Changing a Minibinder for a Bacterial TetR Family Regulator, Mutant by Mutant

The target is a bacterial transcriptional regulator of the TetR family, a group of proteins that typically bind DNA and switch genes off; the chain shown may be only one domain of it.

Target sequence: MRELAIELTEAKESADEPKRRGNRTTRIPEIVEAAINVLAQYGNAGFALRRVASDVGIHLATLQHYFPTREDLLRAASETVATRYLTLYESVVDDDDLSPEARLDAIADIAFDELVKRGTHIAPFCLEVWSMAEREEFARELVASFNRRFQETFVRLLAKINRSLTPRECALRGRLLYSHLAGLIVLVRPAHGASSDDETLRAATKAVWRALSCASE

The site is mostly helical. Its center is a greasy strip of small residues, Ala203, Ala204, Ala207, Ala211, Leu212 and Cys214, with Ala215, Ser216 and Glu217 in a loop at one end. Charged residues border it: Glu101, Asp197, Glu199, Lys206 and Arg210.

The binder is a minibinder of 64 residues that meets this site with two helices, here called helix 1 and helix 2.

Starting binder sequence: GMTNLERAFRKAERLLEEVPKYEREAREMEERGASEEELKRLERDFLKRFERDLDKMTEEARRE

The two are predicted to dock like this:
Amino acid sequence: MRELAIELTEAKESADEPKRRGNRTTRIPEIVEAAINVLAQYGNAGFALRRVASDVGIHLATLQHYFPTREDLLRAASETVATRYLTLYESVVDDDDLSPEARLDAIADIAFDELVKRGTHIAPFCLEVWSMAEREEFARELVASFNRRFQETFVRLLAKINRSLTPRECALRGRLLYSHLAGLIVLVRPAHGASSDDETLRAATKAVWRALSCASE
Amino acid sequence: GMTNLERAFRKAERLLEEVPKYEREAREMEERGASEEELKRLERDFLKRFERDLDKMTEEARRE
Repeated sequence: MRELAIELTEAKESADEPKRRGNRTTRIPEIVEAAINVLAQYGNAGFALRRVASDVGIHLATLQHYFPTREDLLRAASETVATRYLTLYESVVDDDDLSPEARLDAIADIAFDELVKRGTHIAPFCLEVWSMAEREEFARELVASFNRRFQETFVRLLAKINRSLTPRECALRGRLLYSHLAGLIVLVRPAHGASSDDETLRAATKAVWRALSCASE
Repeated sequence: GMTNLERAFRKAERLLEEVPKYEREAREMEERGASEEELKRLERDFLKRFERDLDKMTEEARRE
């Protein structure tokens, strides 16, 4: 997370190109954002550096100066998406204006709001990265890291909700909560027509998460 | 631990019994030609009650 953000910020800007203010600082975020969109929209099979360069409006060689390989760009895109959601969830977990239980509800709301939104990229993006993890070592490492970091966020919140839990029990229940969230990412999509089912599933999810979190050991 | 978790899920199960009641009411309203706004109002009212009852369930689970 911080390592990727630092890397994007500190990427060598001026040594190999004419000096212009903001060229590297605007170029790298544009390339990464285009990569996220391409992966979400066209999948891994449609993800090509040439497509990303075209969408940004730069030559392929220029893109490859920043991201020499497809793997480099996929790693940057994946870390950027994970960082956005980890930061959002962590800000909720640390929001002292809400009770710990209300923070748990808010995490469920963030997840559902994102998953039911038309034009959302989160679910298709996650599915592509999870699929790559079955065959590619770099993706397996990324997914393992993301899974651990998201689970730790739930574990920290559980410890605030329920002081009776041992660290081992917090870890187990945090894994259960994250497993449920991952299942929602797989299964929940924007609906056409009568879609009240998503709102009742949201309510039911909150009930299940509260029961799992509040029960003593 | 497992016994307490079972009790907490039983409380959640009782709360969830309100979901099919809401779904039936919404379906009956839709069949009678209720407007989109009327259905949204029913949903908002249900969710507000559900959130209140969720807090009550959580408080009860803590006392046990």

All structures, contacts and outcomes below are computed, with binding judged by a model's scoring of the interface; nothing has been measured. Each mutant is compared with the current lead, which at first is the starting binder.

1. The first mutant has two changes on helix 2: aspartate in place of Glu51, which has no steady contact with the target, and tryptophan in place of Leu54, which lies against the target's Lys206, Ala207 and Arg210. The pair is disfavored by the calculation, and the lead stays. The model settles on no reliable placement for either new side chain, so contacts cannot explain the result. Tryptophan may simply be too bulky for the space leucine fills.

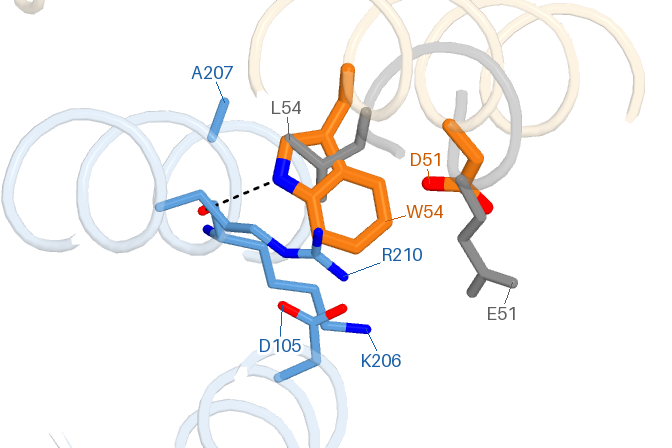
Tryptophan in place of Leu54 and aspartate in place of Glu51, with the old side chains gray, the new ones orange and target residues Asp105, Lys206, Ala207 and Arg210 blue. Each close-up shows one of several predicted models, with close polar atoms joined by dashes; the text counts only contacts that most of the models share.

2. This mutant puts aspartate in place of Asn4, at the start of helix 1, where asparagine hydrogen-bonds to the target's Ser216. It also puts leucine in place of Glu51, the residue without a steady partner. By the model it is less likely to bind, so the lead is unchanged. Neither new residue is placed with confidence. One possible reason is that aspartate brings a negative charge near the target's Glu217.

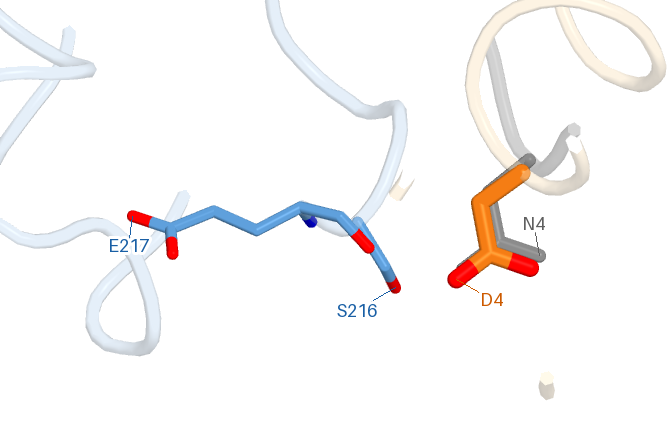
Aspartate in place of Asn4, near target residues Ser216 and Glu217.

3. Three changes come together: threonine in place of Asn4, the partner of Ser216; asparagine in place of Glu43, which rests against the target's Glu199 from helix 2; and glutamate in place of Leu54, which covers Lys206, Ala207 and Arg210. The combination is predicted to be harmful and is dropped. Its modelled pose is too uncertain to read contacts from. Glutamate could in principle pair with Lys206 or Arg210, but it gives up leucine's greasy surface, which may cost more.

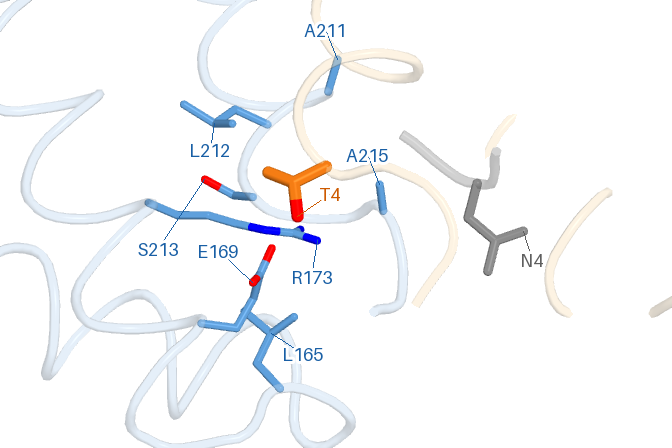
Threonine in place of Asn4, laid onto the earlier design's pose, with target residues including Ala211, Leu212, Ser213 and Ala215.

4. Near the end of helix 2, isoleucine goes in place of Ala61, which only grazes the target's Cys214, and lysine in place of Arg62, which forms a salt bridge with Glu101. The calculation strongly favors this mutant, and it becomes the current lead. Ile61 now lies against Ala211, Cys214 and Ala215, while Lys62 keeps the salt bridge and also touches Cys214. The larger greasy side chain at 61 probably helps, though the two changes were not tested apart.

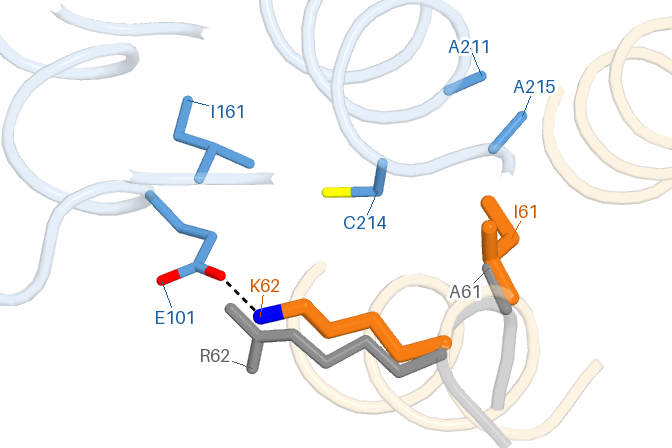
Lysine in place of Arg62 and isoleucine in place of Ala61, near target residues Glu101, Ile161, Ala211, Cys214 and Ala215.

5. On helix 1, phenylalanine goes in place of Val19, which rests on the target's Thr200, and arginine in place of Glu23, which sits uncomfortably near the like-charged Asp197. On helix 2, arginine returns in place of Lys62, the partner of Glu101. The mutant is disfavored, and the lead stays. Yet Phe19 gains Ala203, Arg23 forms a salt bridge with Asp197, and Arg62 keeps Glu101 while adding a hydrogen bond to the backbone of Ile161. Apart from Leu16 losing Ala207, the contacts look richer, so they do not explain the result.

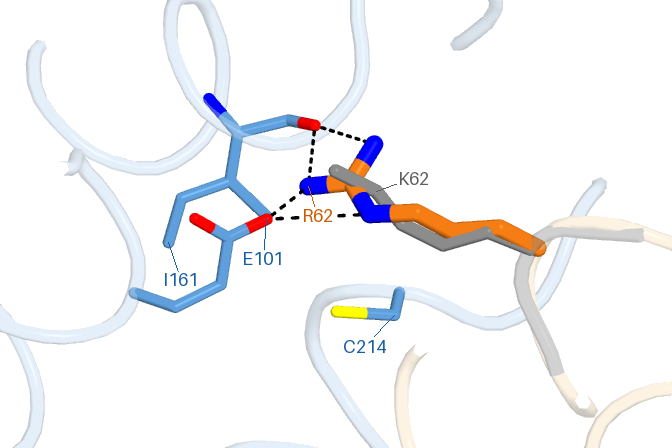
Arginine in place of Lys62, near target residues Glu101, Ile161 and Cys214.

6. Proline goes in place of Asn4, whose side chain hydrogen-bonds to Ser216 and to the backbone of Glu217, and isoleucine in place of Val19, which touches Thr200. This mutant is more likely to bind, by the model, and becomes the current lead. Pro4 trades the hydrogen bonds for direct packing against Ser216 and Glu217, and Ile19 reaches Ala204 as well as Thr200. Proline is well tolerated in the first turn of a helix, which may be why it suits this position.

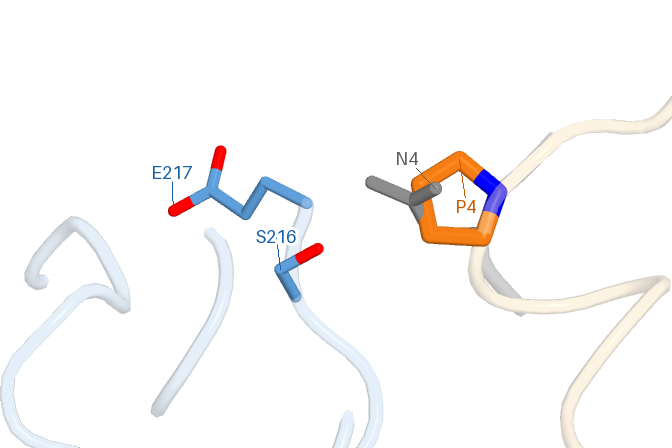
Proline in place of Asn4, near target residues Ser216 and Glu217.

7. Phenylalanine goes in place of Leu5, which lies against the target's Leu212 from helix 1, and leucine in place of Ile61, which covers Ala211 and Cys214. The pair is predicted to be harmful, and the lead is kept. Phe5 touches Ala215 as well as Leu212, but Leu61 keeps only Cys214. The lost contact with Ala211 may matter, since leucine's differently branched side chain covers less here.

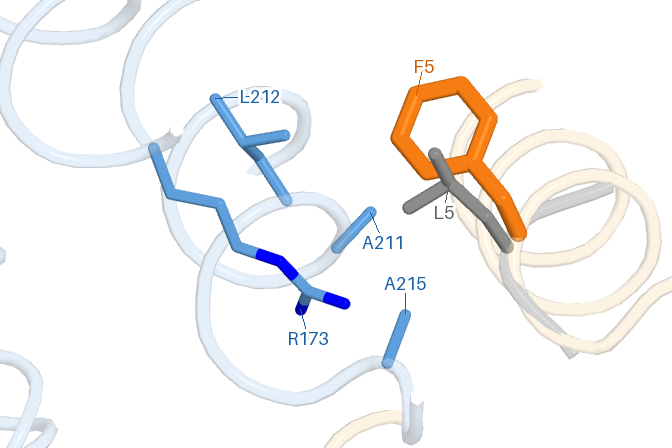
Phenylalanine in place of Leu5, near target residues Arg173, Ala211, Leu212 and Ala215.

8. Two asparagines enter helix 2, one in place of Lys40, which has no steady target contact, and one in place of Leu47, which lies at the margin of Glu199 and Ala203. The calculation disfavors them, and the lead stands. Neither asparagine makes a steady contact, and nearby Phe50 loses Ala207. Swapping greasy leucine for a polar side chain beside Ala203 is the likelier cost.

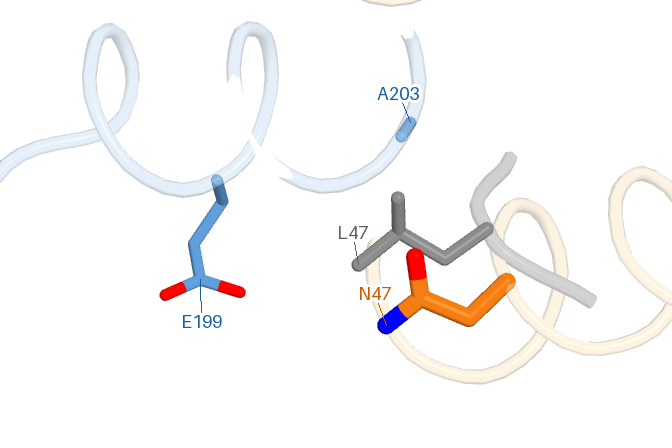
Asparagine in place of Leu47, near target residues Glu199 and Ala203.

9. Both changes are on helix 1: aspartate in place of Pro4, which packs against Ser216 and Glu217, and methionine in place of Leu16, which rests on Ala204. By the model, the mutant is less likely to bind, and it is not carried forward. Met16 keeps Ala204 and gains Val208, while Asp4 retains only Ser216. Repulsion between aspartate and the target's Glu217 is a plausible cause.

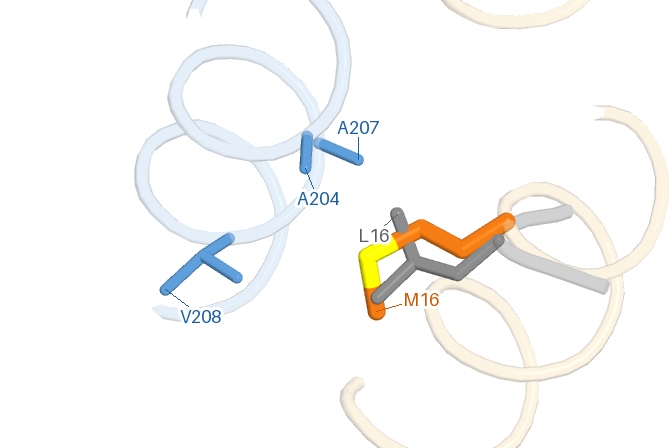
Methionine in place of Leu16, near target residues Ala204, Ala207 and Val208.

10. Proline goes in place of Leu16, in the middle of helix 1 and against Ala204, and leucine in place of Phe50, which covers Ala203 and Ala207 from helix 2. This mutant is predicted to be very harmful, so the lead remains. Pro16 has no steady contact, and Leu50 holds only Ala203. Proline disrupts the middle of a helix, which probably weighs heavily, though the smaller side chain at 50 may add to the loss.

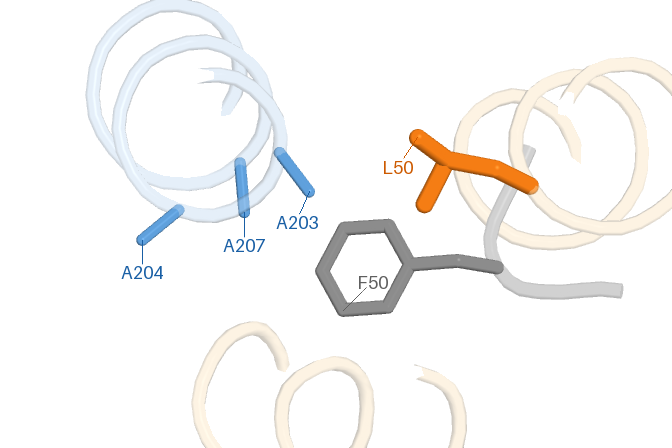
Leucine in place of Phe50, near target residues Ala203, Ala204 and Ala207.

11. Leucine goes in place of Phe9, which spans the target's Val208, Ala211 and Leu212 from helix 1, and tyrosine in place of Phe50, which lies on Ala203 and Ala207. The mutant is disfavored, and the lead does not change. Leu9 keeps just a marginal touch on Ala211. Tyr50 gains a hydrogen bond to the backbone of Ala203 but loses Ala207. The smaller side chain at 9 probably leaves greasy target surface uncovered.

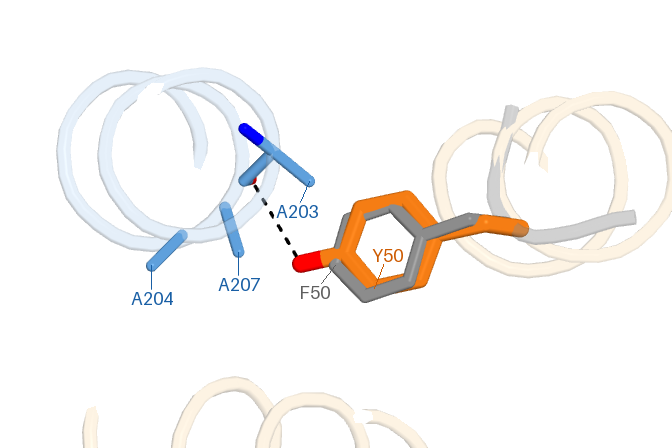
Tyrosine in place of Phe50, near target residues Ala203, Ala204 and Ala207.

12. Tryptophan goes in place of Leu15, which has a slight contact with Ala207; histidine in place of Glu23, close to the like-charged Asp197; and glutamine in place of Asp55, which forms a salt bridge with Arg210. The calculation strongly disfavors the set, and the lead stays. Trp15 finds no steady partner, His23 is only loosely in touch with Asp197 and Thr200, and Gln55 keeps a hydrogen bond to Arg210. Neutral glutamine cannot replace the lost charge pairing, a likely part of the cost.

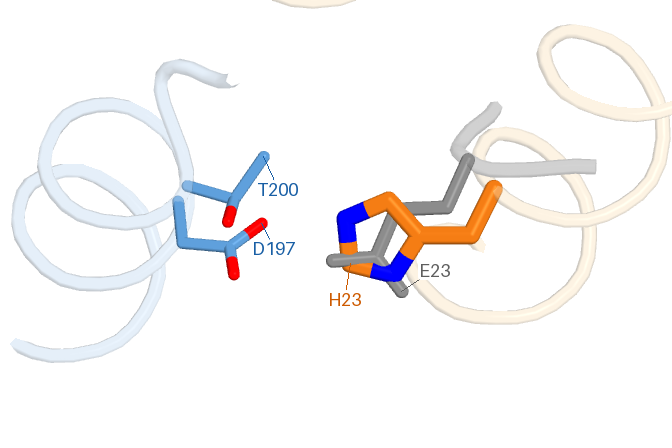
Histidine in place of Glu23, near target residues Asp197 and Thr200.

13. Valine goes in place of Phe9, the residue spanning Val208, Ala211 and Leu212; valine also in place of Glu43, which rests against Glu199; and tyrosine in place of Phe50, on Ala203 and Ala207. This mutant is far less likely to bind, by the model, and is set aside. Val9 and Val43 each keep only a faint contact, with Ala211 and Glu199 respectively, while Tyr50 again bonds to the backbone of Ala203 and loses Ala207. Valine is probably too small to fill the space of Phe9.

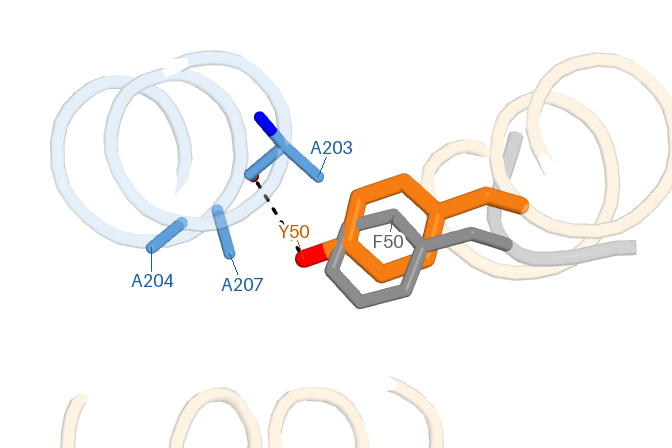
Tyrosine in place of Phe50, in a mutant that also changes Phe9 and Glu43, near target residues Ala203, Ala204 and Ala207.

14. Tyrosine goes in place of Phe9, against Val208, Ala211 and Leu212; serine in place of Leu16, on Ala204; and aspartate in place of Thr58, which contacts and hydrogen-bonds Arg210 from helix 2. The three together are predicted to be very harmful, and the lead holds. No trustworthy placement emerges, so the contacts are silent. Polar groups at two greasy positions, 9 and 16, are a reasonable suspect.

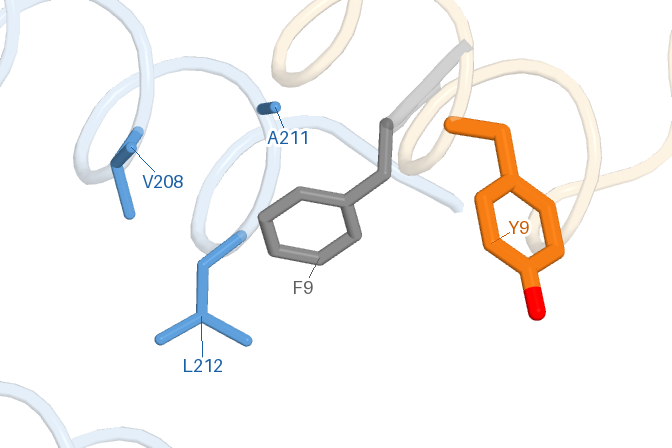
Tyrosine in place of Phe9, laid onto the earlier design's pose, near target residues Val208, Ala211 and Leu212.

15. Leucine goes in place of Ile19, which touches Thr200 and Ala204; lysine in place of Glu43, which rests against the like-charged Glu199; and phenylalanine in place of Leu47, at the margin of Glu199 and Ala203. The calculation favors this mutant, and it becomes the current lead. Leu19 keeps the same two contacts, Lys43 forms a salt bridge with Glu199, and Phe47 lies firmly against Glu199 and Ala203. Opposite charge at 43 and a larger greasy surface at 47 probably both help, but their shares are unknown.

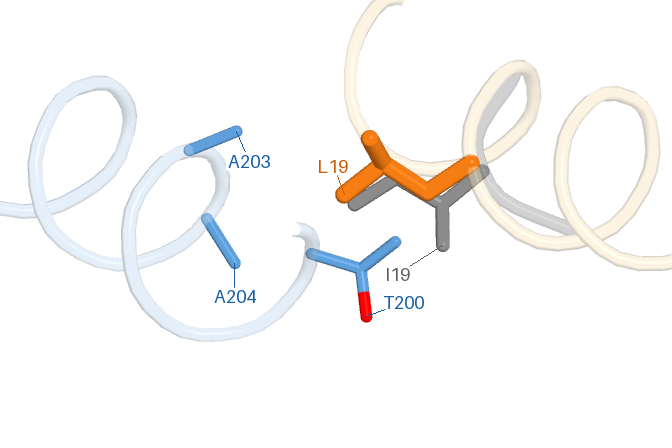
Leucine in place of Ile19, near target residues Thr200, Ala203 and Ala204.

This last lead is the best design overall, and it is predicted to bind far better than the starting binder. It carries seven changes: Pro4, Leu19, Lys43, Phe47, Ile61 and Lys62, with position 19 having passed through isoleucine on the way.

Final binder sequence: GMTPLERAFRKAERLLEELPKYEREAREMEERGASEEELKRLKRDFFKRFERDLDKMTEEIKRE

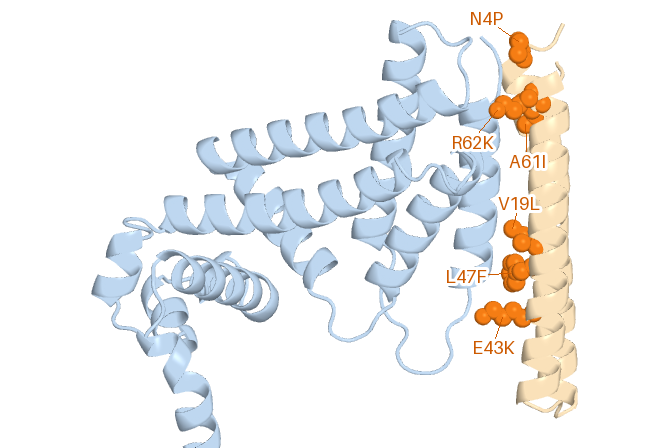
The whole final complex, with the target pale blue, the binder pale orange and the side chains that differ from the start shown as orange spheres.

What does this target want from a binder? The predictions favor a greasy core that matches its strip of small residues. On helix 1, keep Phe9 and Leu16: every replacement tried at either position came in a disfavored mutant, always alongside other changes. Position 19 accepts isoleucine or leucine, and Leu5 is best left alone. On helix 2, Phe50, Leu54 and Ile61 fill the same role, and phenylalanine suits position 47 better than asparagine appears to.

Around that core, charge should answer charge. Lysine at 43 faces Glu199, Asp55 faces Arg210, and Lys62 faces Glu101. Arginine at 62 can also reach Glu101, so the preference for lysine is less certain. Matching charge is no guarantee, either: arginine at 23 paired with Asp197 in a mutant that was still disfavored.

At position 4, proline is favored beside Ser216 and Glu217, while aspartate was disfavored both times it appeared. The things to avoid are proline in the middle of helix 1, polar or undersized side chains over the alanine strip, and negative charge near Glu217. Because every mutant combined changes, these are leanings to test one at a time, not settled rules.